The surface covered by this nanobody brings together acidic side chains, a stretch of hydrophobic helix and strand, and loops from both ends of the target chain. It belongs to a resolvase/invertase-type recombinase catalytic domain-containing protein from Bacillota. All structures and binding effects described here are computed, and none has been measured.

Target sequence: METSKVFIYCRVLSEEARSLLEYQEDVLREYADILDIEVFAVAREIGSGKHFGSRGMEKLIYYVVNEKVNLIFVYDKTRICIYDELFAEFKMLCDKHDVLIVTMDELKLLYDKNLFLGHDE

Starting nanobody: DVQLVESGGGLVQAGGSLRLSCAASGFTSSPSGWYWGRQAPGKGREWVSGITQRRGKTAYAKSVKGRFTISRDNAKNTLYLQMNNLKPEDTALYYCARLDLYPSIREYWGQGTQVTVSS

In silico complex, binder last:
């Protein structure tokens, strides 16, 4: 029975948006802390999201295939890939290795619904 | 076949104490966390207290902080709520819940146990 371990993956289109990488990571780390989930790895990159050949995505795929994590936190699905068909291929790979992709919207919903983990201190 | 079963509710005078239990069975994975909620007649559900699985972080609603204590026994797969200095406002159906993030985001909850606090 494995504890939850998360890979936080962050991507923006260009250098002009680099500050949004930091924002993505900060918010996703805050949710991981609130939910008491170990952040096992992080990748931050600048890229188009049109293919899986980037260094950060190769790292993410390596962690999925070798089952080093069971959760992936992303801001939204387009951080993984902007093309639905390629995202579906990635999702199938994650499903094969029992890895769940969780978006910011899903995390926010869990936080709003689950006021129990320190929210009302 | 997963199941959460609450027990320990009942009628108690204001100022009294009760200890609720929630026994879990049929689960094949670890939760992310557990919590107690309550629902008074004609009102929506209210979160009461929660505890996380990994580090055992606890949190309490403002209305019960200092009076209620959440705990768990992992060996018995059981969640507890110690309720002290009970008030009529605490009258509600109390239910336990657990949040699982792996392999899918699921929230499970029981049918509840009634707590009634008389003046």
């Amino acid at each position: 029975m494995e504890t939850s371990k998360v890979f936080i993956y962050c991507r923006v289109l260009s250098e002009e948006a680099r500050s949004l990488l930091e924002y993505q990571e900060d918010v996703l780390r805050e949710y991981a802390d609130i939910l008491d989930i170990e952040v096992f790895a992080v990748a931050r990159e600048i890229g188009s999201g049109k293919h899986f050949g980037s260094r950060g995505m190769e790292k993410l795929i390596y962690y999925v295939v070798n089952e080093k994590v069971n959760l992936i936190f992303v801001y939204d699905k387009t951080r993984i890939c902007i093309y639905d068909e390629l995202f579906a291929e990635f999702k199938m790979l994650c499903d094969k290795h029992d890895v769940l992709i969780v978006t910011m919207d899903e995390l926010k919903l869990l936080y709003d619904k689950n006021l129990f983990l320190g929210h009302d201190e | 076949d997963v199941q959460l079963v609450e027990s320990g509710g009942g009628l108690v005078q204001a100022g009294g104490s009760l200890r609720l239990s929630c026994a879990a069975s049929g689960f094949t994975s670890s939760p992310s966390g557990w919590y107690w909620g309550r629902q008074a007649p004609g009102k929506g559900r209210e979160w009461v207290s929660g505890i996380t699985q990994r580090r055992g972080k606890t949190a309490y609603a403002k209305s019960v902080k200092g009076r209620f204590t959440i705990s768990r026994d992992n060996a018995k797969n059981t969640l507890y709520l110690q309720m002290n200095n009970l008030k009529p406002e605490d009258t509600a159906l109390y239910y336990c819940a657990r949040l699982d993030l792996y392999p899918s985001i699921r929230e499970y909850w029981g049918q509840g146990t009634q707590v009634t606090v008389s003046s």

Numbering runs sequentially along each chain, without an antibody scheme. Initially, the binder's CDR2 loop meets target Asp33, Asp36 and Glu38, while CDR3 lies against target Leu71, Leu100, Leu110 and Phe116. CDR1 touches target Met1 and Leu35. Each step makes replacements in the current lead, the best design so far, and is compared with it.

## Step 1: G50E

The predicted grip of the G50E variant on the target neither tightens nor loosens. Gly50 in CDR2 has no steady contact, and glutamate only grazes target Phe116, Leu117 and Gly118, apparently too lightly to matter. The starting design remains the lead.

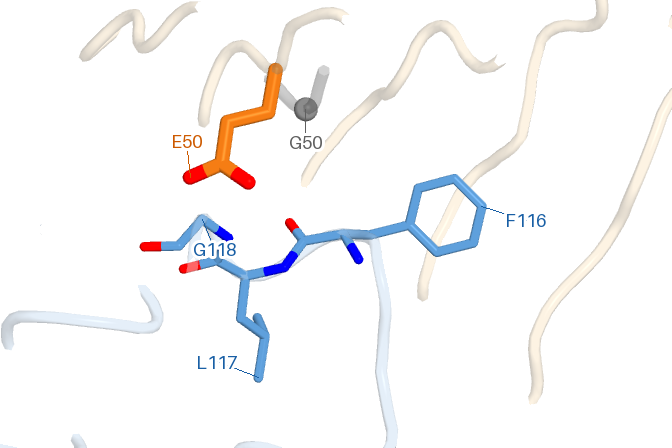
G50E beside target Phe116, Leu117 and Gly118, with the old residue gray, the new one orange and the target blue. Dashes in these pictures mark polar contacts in a single prediction; only those that persist from model to model count as bonds in the text.

## Step 2: S32V+Y102F

For the S32V+Y102F variant, the predicted binding affinity improves. In CDR1, Ser32 hydrogen-bonds to the backbone of target Leu35, whereas valine nestles against target Leu35, Ile37 and Phe116. In CDR3, residue 102 sheds its hydroxyl, keeps target Asn70 and exchanges target Asp98 for Glu2, Thr3 and Ser4. Added nonpolar contact may explain the gain, though neither replacement is tested alone. Both are carried forward.

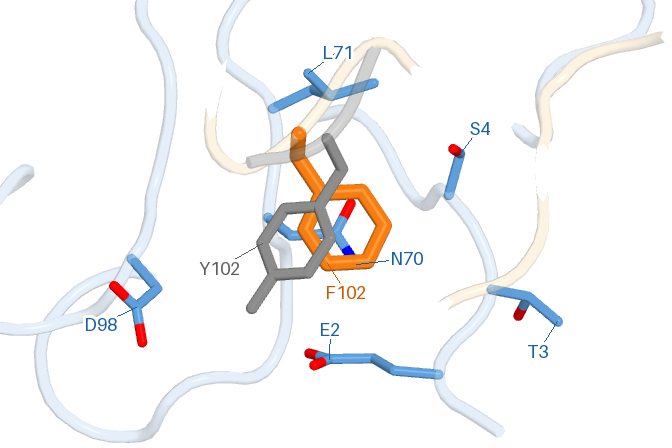
Y102F with target Glu2, Thr3, Ser4, Asn70 and Asp98.

## Step 3: R55Y

The R55Y variant is expected to bind the target worse. Tyrosine keeps this CDR2 position's packing and backbone hydrogen bond with target Asp36, but loses arginine's salt bridges to target Asp33 and Asp36. Binder Arg54 also loses its bridge, suggesting that this acidic patch needs positive partners. Arg55 stays.

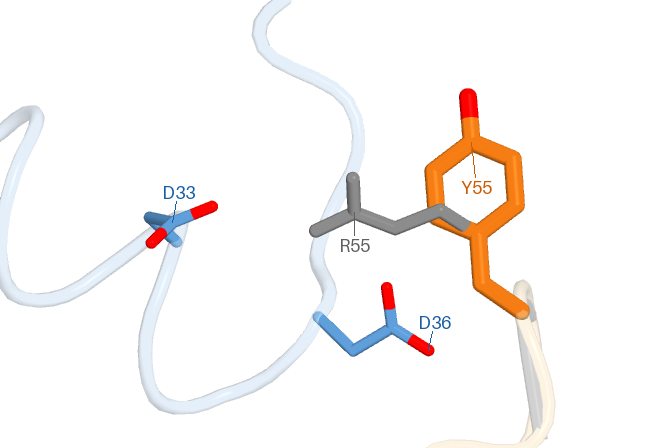
R55Y facing target Asp33 and Asp36.

## Step 4: Y35V

The modelled grip of the Y35V variant is essentially unchanged. Valine touches target Leu115 and Phe116 as the CDR1 tyrosine does, so the ring seems dispensable. The current lead keeps Tyr35.

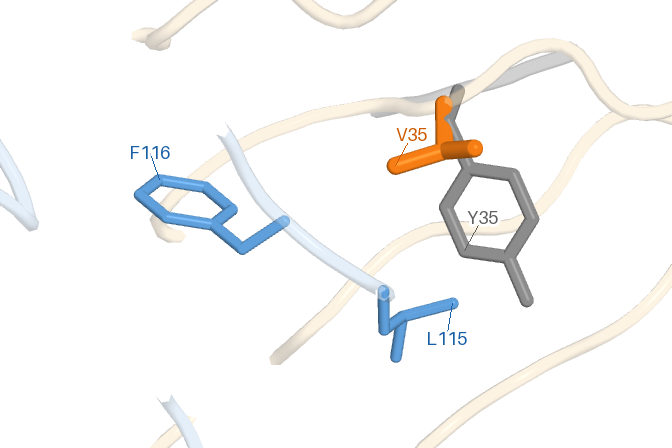
Y35V beside target Leu115 and Phe116.

## Step 5: R54K

For the R54K variant, the computed affinity declines sharply. Arg54 in CDR2 lies against target Asp36 and Glu38, holding Asp36 by a salt bridge and a hydrogen bond to its backbone. Lysine bridges to Glu38 instead, while its own backbone bonds to Asp36. Charge alone appears insufficient, perhaps because lysine lacks arginine's flat, branched array of hydrogen-bond donors. Arg54 stays.

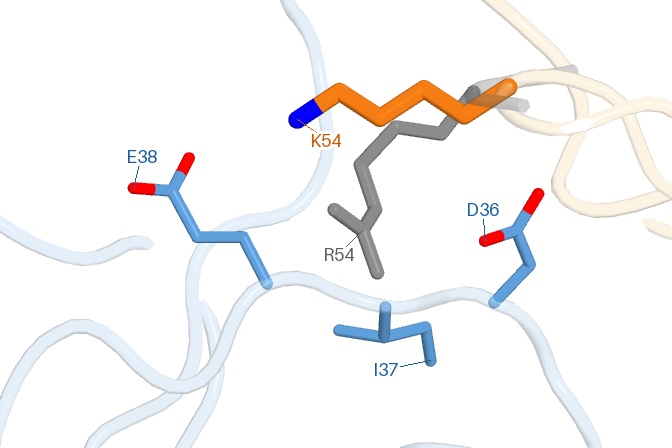
R54K with target Asp36, Ile37 and Glu38.

## Step 6: R54Y+G56Y+L99M

The R54Y+G56Y+L99M variant is predicted to bind far worse. Binder Tyr54 still rests on target Asp36 and Glu38 but cannot form a salt bridge, and position 56 only brushes Asp36 either way. In CDR3, Met99 keeps target Leu115 and trades Phe116 for Leu110. The lost charge is a plausible but unisolated cause, and the set is dropped.

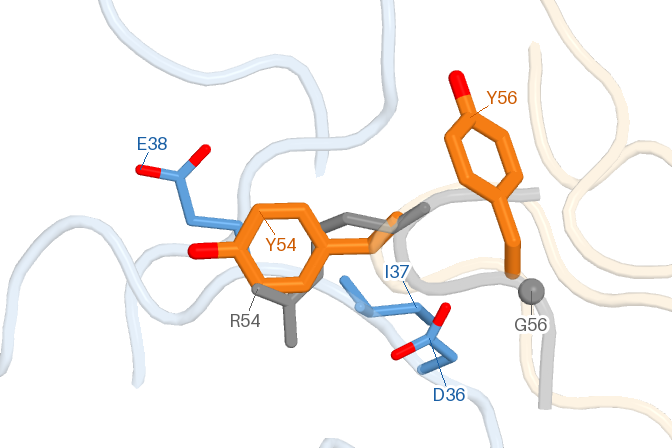
R54Y and G56Y near target Asp36, Ile37 and Glu38.

## Step 7: L99N+L101Y

The predicted grip of the L99N+L101Y variant loosens greatly. In the current lead, Leu99 covers target Leu115 and Phe116, and Leu101 meets target Leu71. The variant cannot be placed reliably, so its contacts are unknown, but an amide and a bulky phenol may suit these hydrophobic partners poorly. Both leucines stay.

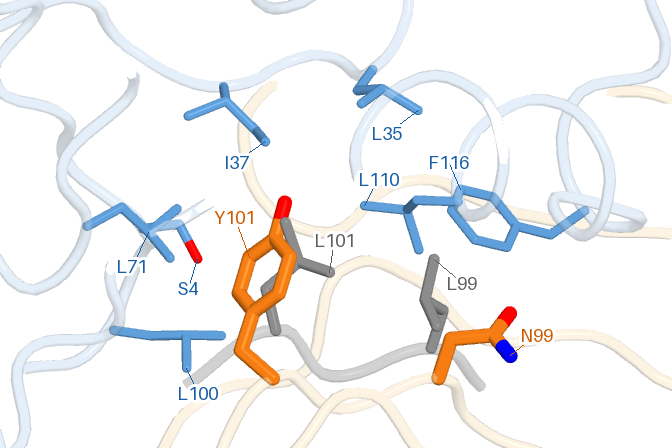
L99N and L101Y with target Leu71, Leu100, Leu110 and Phe116.

## Step 8: K57H+L101H+I105L

For the K57H+L101H+I105L variant, the expected affinity falls steeply. The replacements remove the binder lysine that pairs with target Asp33 and alter the aliphatic CDR3 side chains on target Leu71, Leu100 and Leu110. No dependable bound structure emerges to show which change matters, and none is kept.

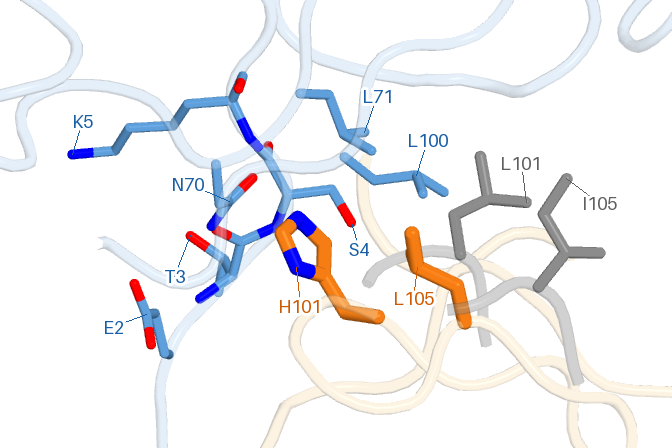
L101H and I105L, overlaid on the current lead's pose, near target Asn70, Leu71 and Leu100.

## Step 9: L99D

The L99D variant binds much worse, according to the prediction. Its position on the target is uncertain, but aspartate would put a charge where binder Leu99 meets target Leu115 and Phe116. Stripping water from a carboxylate there is probably costly. Leu99 stays.

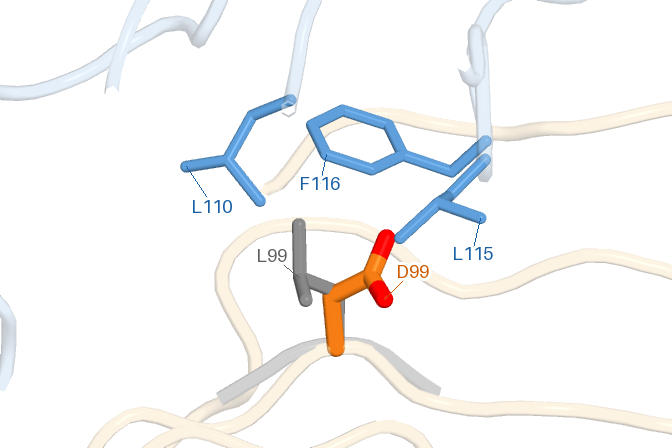
L99D, overlaid on the current lead's pose, near target Leu110, Leu115 and Phe116.

## Step 10: L101Y

The computed grip of the L101Y variant loosens. Tyrosine retains leucine's contact with target Leu71 and reaches target Ser4 and Asn70, but binder Ser30 and Phe102 lose contacts at the target's N-terminus. The larger ring may displace its neighbors, and it is not adopted.

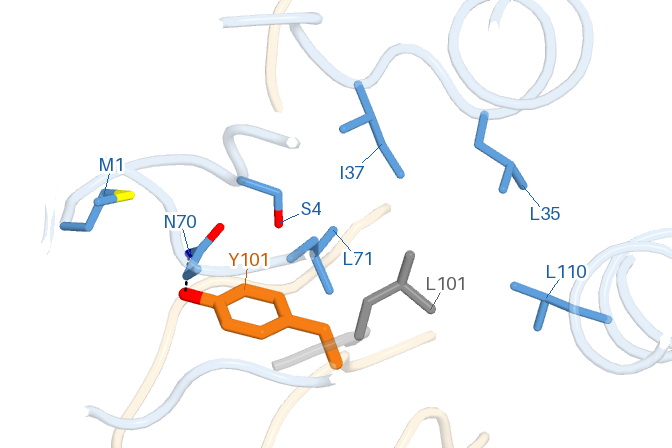
L101Y among target Met1, Ser4, Asn70 and Leu71.

## Step 11: G33I+Q53S+K57R

For the G33I+Q53S+K57R variant, the predicted affinity improves. Gly33 in CDR1 hardly reaches target Phe116, whereas isoleucine presses on both Phe116 and Leu35. In CDR2, position 53 has no steady contact before or after, and Arg57 keeps the hydrogen bond to target Asp33's backbone without lysine's salt bridge. Hydrophobic filling is a likely explanation, though the credit cannot be divided. All three enter the current lead.

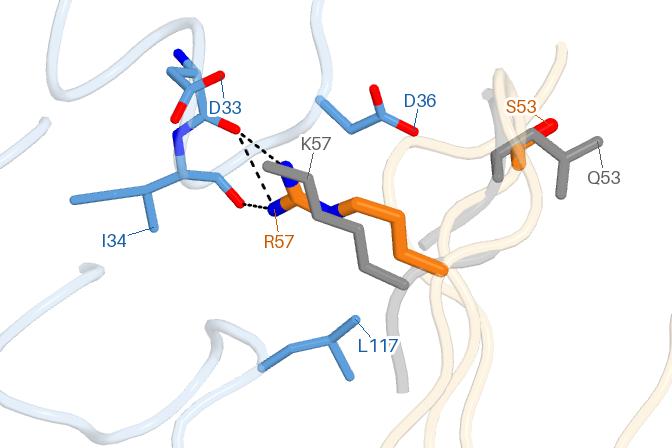
Q53S and K57R with target Asp33, Ile34, Asp36 and Leu117.

## Step 12: P103R

The P103R variant is expected to bind the target better. Pro103 in CDR3 merely skims target Leu100, while arginine lies along target Asp98 and forms a salt bridge with it. Binder Glu107 also gains a bridge to target Lys113, and binder Leu99 shifts from target Leu115 to Leu110. Charge pairing and loop adjustment may both help. Arg103 is carried forward.

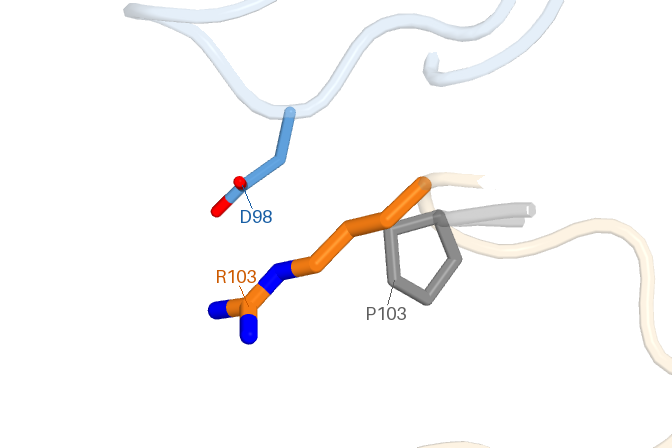
P103R beside target Asp98.

## Step 13: G50M+T52H+R54W

The modelled grip of the G50M+T52H+R54W variant loosens markedly. In CDR2, Met50 gains target Phe116, and His52 and Trp54 spread across target residues 34 to 38. However, target Asp36 loses its hydrogen bond from Thr52 and its salt bridge from Arg54. Extra bulk seems a poor substitute for those polar bonds, and the current lead stands.

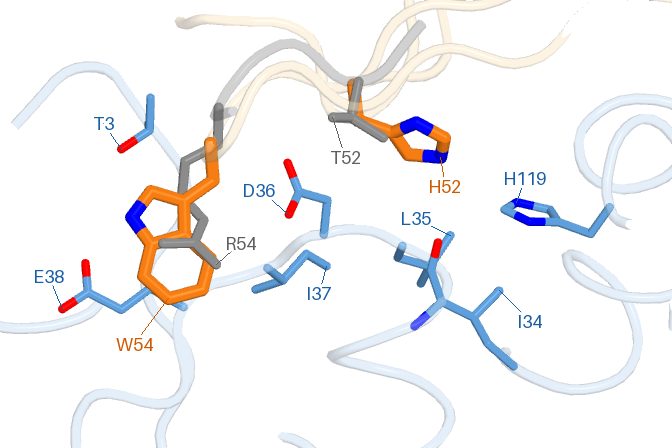
T52H and R54W along target Ile34 through Glu38.

## Step 14: S29Y+L101N

For the S29Y+L101N variant, the computed affinity drops substantially. In CDR1, Ser29 skirts the target's N-terminus, whereas tyrosine hydrogen-bonds to target Asp98. Binder Asn101 loses leucine's contact with target Leu71 and finds no steady partner, which may outweigh the new bond. Neither replacement is kept.

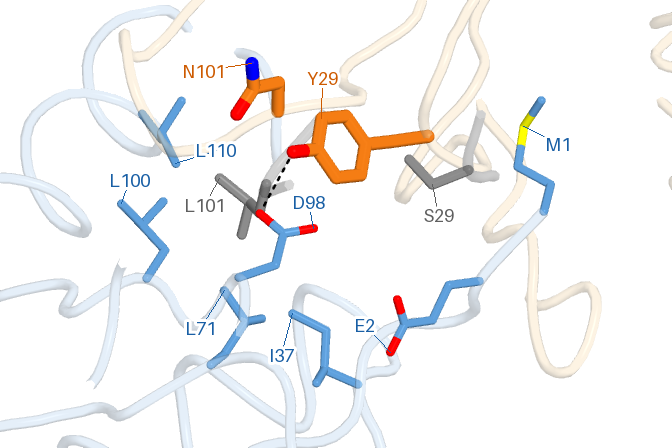
S29Y and L101N with target Met1, Glu2, Leu71 and Asp98.

## Step 15: T28Y+R54V+R57K

The T28Y+R54V+R57K variant is predicted to bind worse. Binder position 28 goes from faint contact to no steady contact, and Val54 abandons target Asp36 and Glu38 for Thr3. Binder Lys57 restores a salt bridge to target Asp33, apparently without making up the loss. The current lead is unchanged.

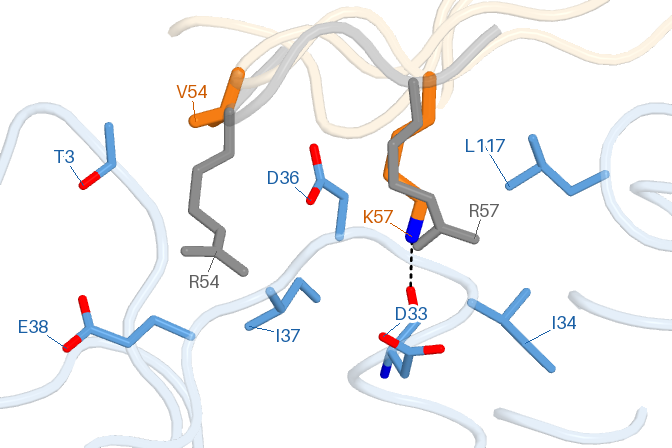
R54V and R57K with target Thr3, Asp33, Asp36 and Glu38.

## Step 16: I33Y

The expected grip of the I33Y variant loosens. The CDR1 tyrosine keeps target Phe116 but leaves Leu35 for Leu117, suggesting that a compact, branched side chain fits this hydrophobic spot better. Ile33 stays.

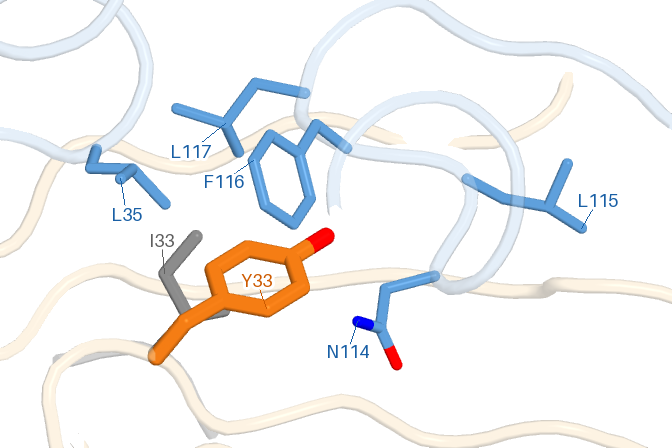
I33Y near target Leu35, Phe116 and Leu117.

## Step 17: T28H+L99W

For the T28H+L99W variant, the modelled affinity declines. Binder position 28 remains peripheral. Trp99 keeps target Leu110 and adds Lys113 and a hydrogen bond to Asn114, yet binder Tyr35, Thr52 and Arg103 each lose packing. The large indole may unsettle the wider fit, and both replacements are dropped.

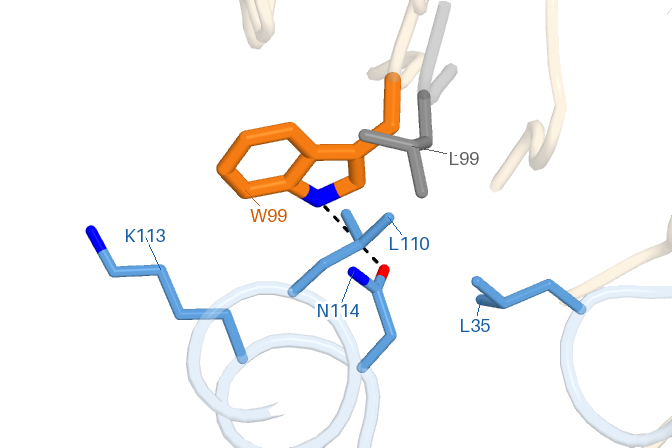
L99W with target Leu35, Leu110, Lys113 and Asn114.

## Step 18: I33D

The I33D variant is predicted to bind far worse. Aspartate gives up isoleucine's packing against target Leu35 and Phe116 and only grazes target Leu115 and Phe116. A short, charged side chain probably suits this nonpolar patch poorly, and Ile33 stays.

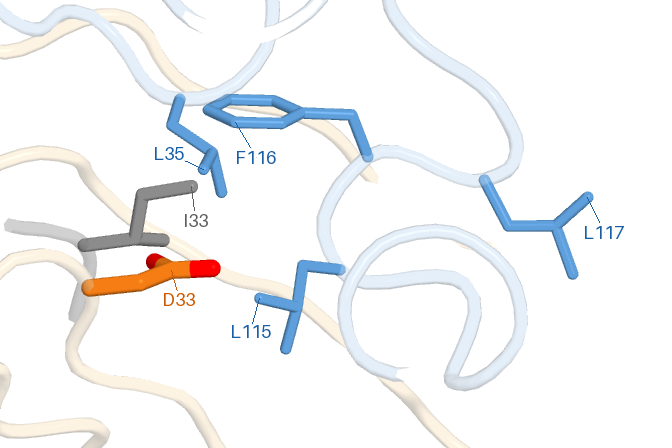
I33D near target Leu35, Leu115 and Phe116.

## What the target wants from a binder

The best design overall comes from step 12 and carries S32V+G33I+Q53S+K57R+Y102F+P103R. Its interface is confidently modelled, and its predicted binding is far better than that of the start.

Final sequence: DVQLVESGGGLVQAGGSLRLSCAASGFTSSPVIWYWGRQAPGKGREWVSGITSRRGRTAYAKSVKGRFTISRDNAKNTLYLQMNNLKPEDTALYYCARLDLFRSIREYWGQGTQVTVSS

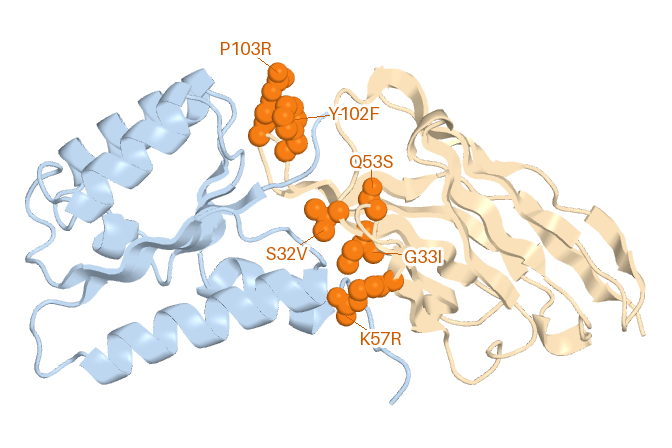
The final complex, with the target pale blue, the binder pale orange and side chains that differ from the start as orange spheres.

The predictions favor polar partners at the target's charged sites: binder Thr52, Arg54 and Arg55 around target Asp36, binder Arg103 at target Asp98, and binder Glu107 opposite target Lys113. Elsewhere they favor moderately sized aliphatic side chains, with binder Val32 and Ile33 covering target Leu35, Ile37 and Phe116, and binder Leu99, Leu101 and Ile105 covering target Leu71 and Leu110. Binder positions 35 and 50 each tolerate the replacement tested alone.

The predictions disfavor replacing binder Arg54, even with lysine, or losing the charge at 55. They also argue against aspartate at binder position 33 or 99, and against tyrosine at 33 or 101. Polar residues at 101 and tryptophan at 99 look unfavorable too, although that evidence comes only from combined replacements.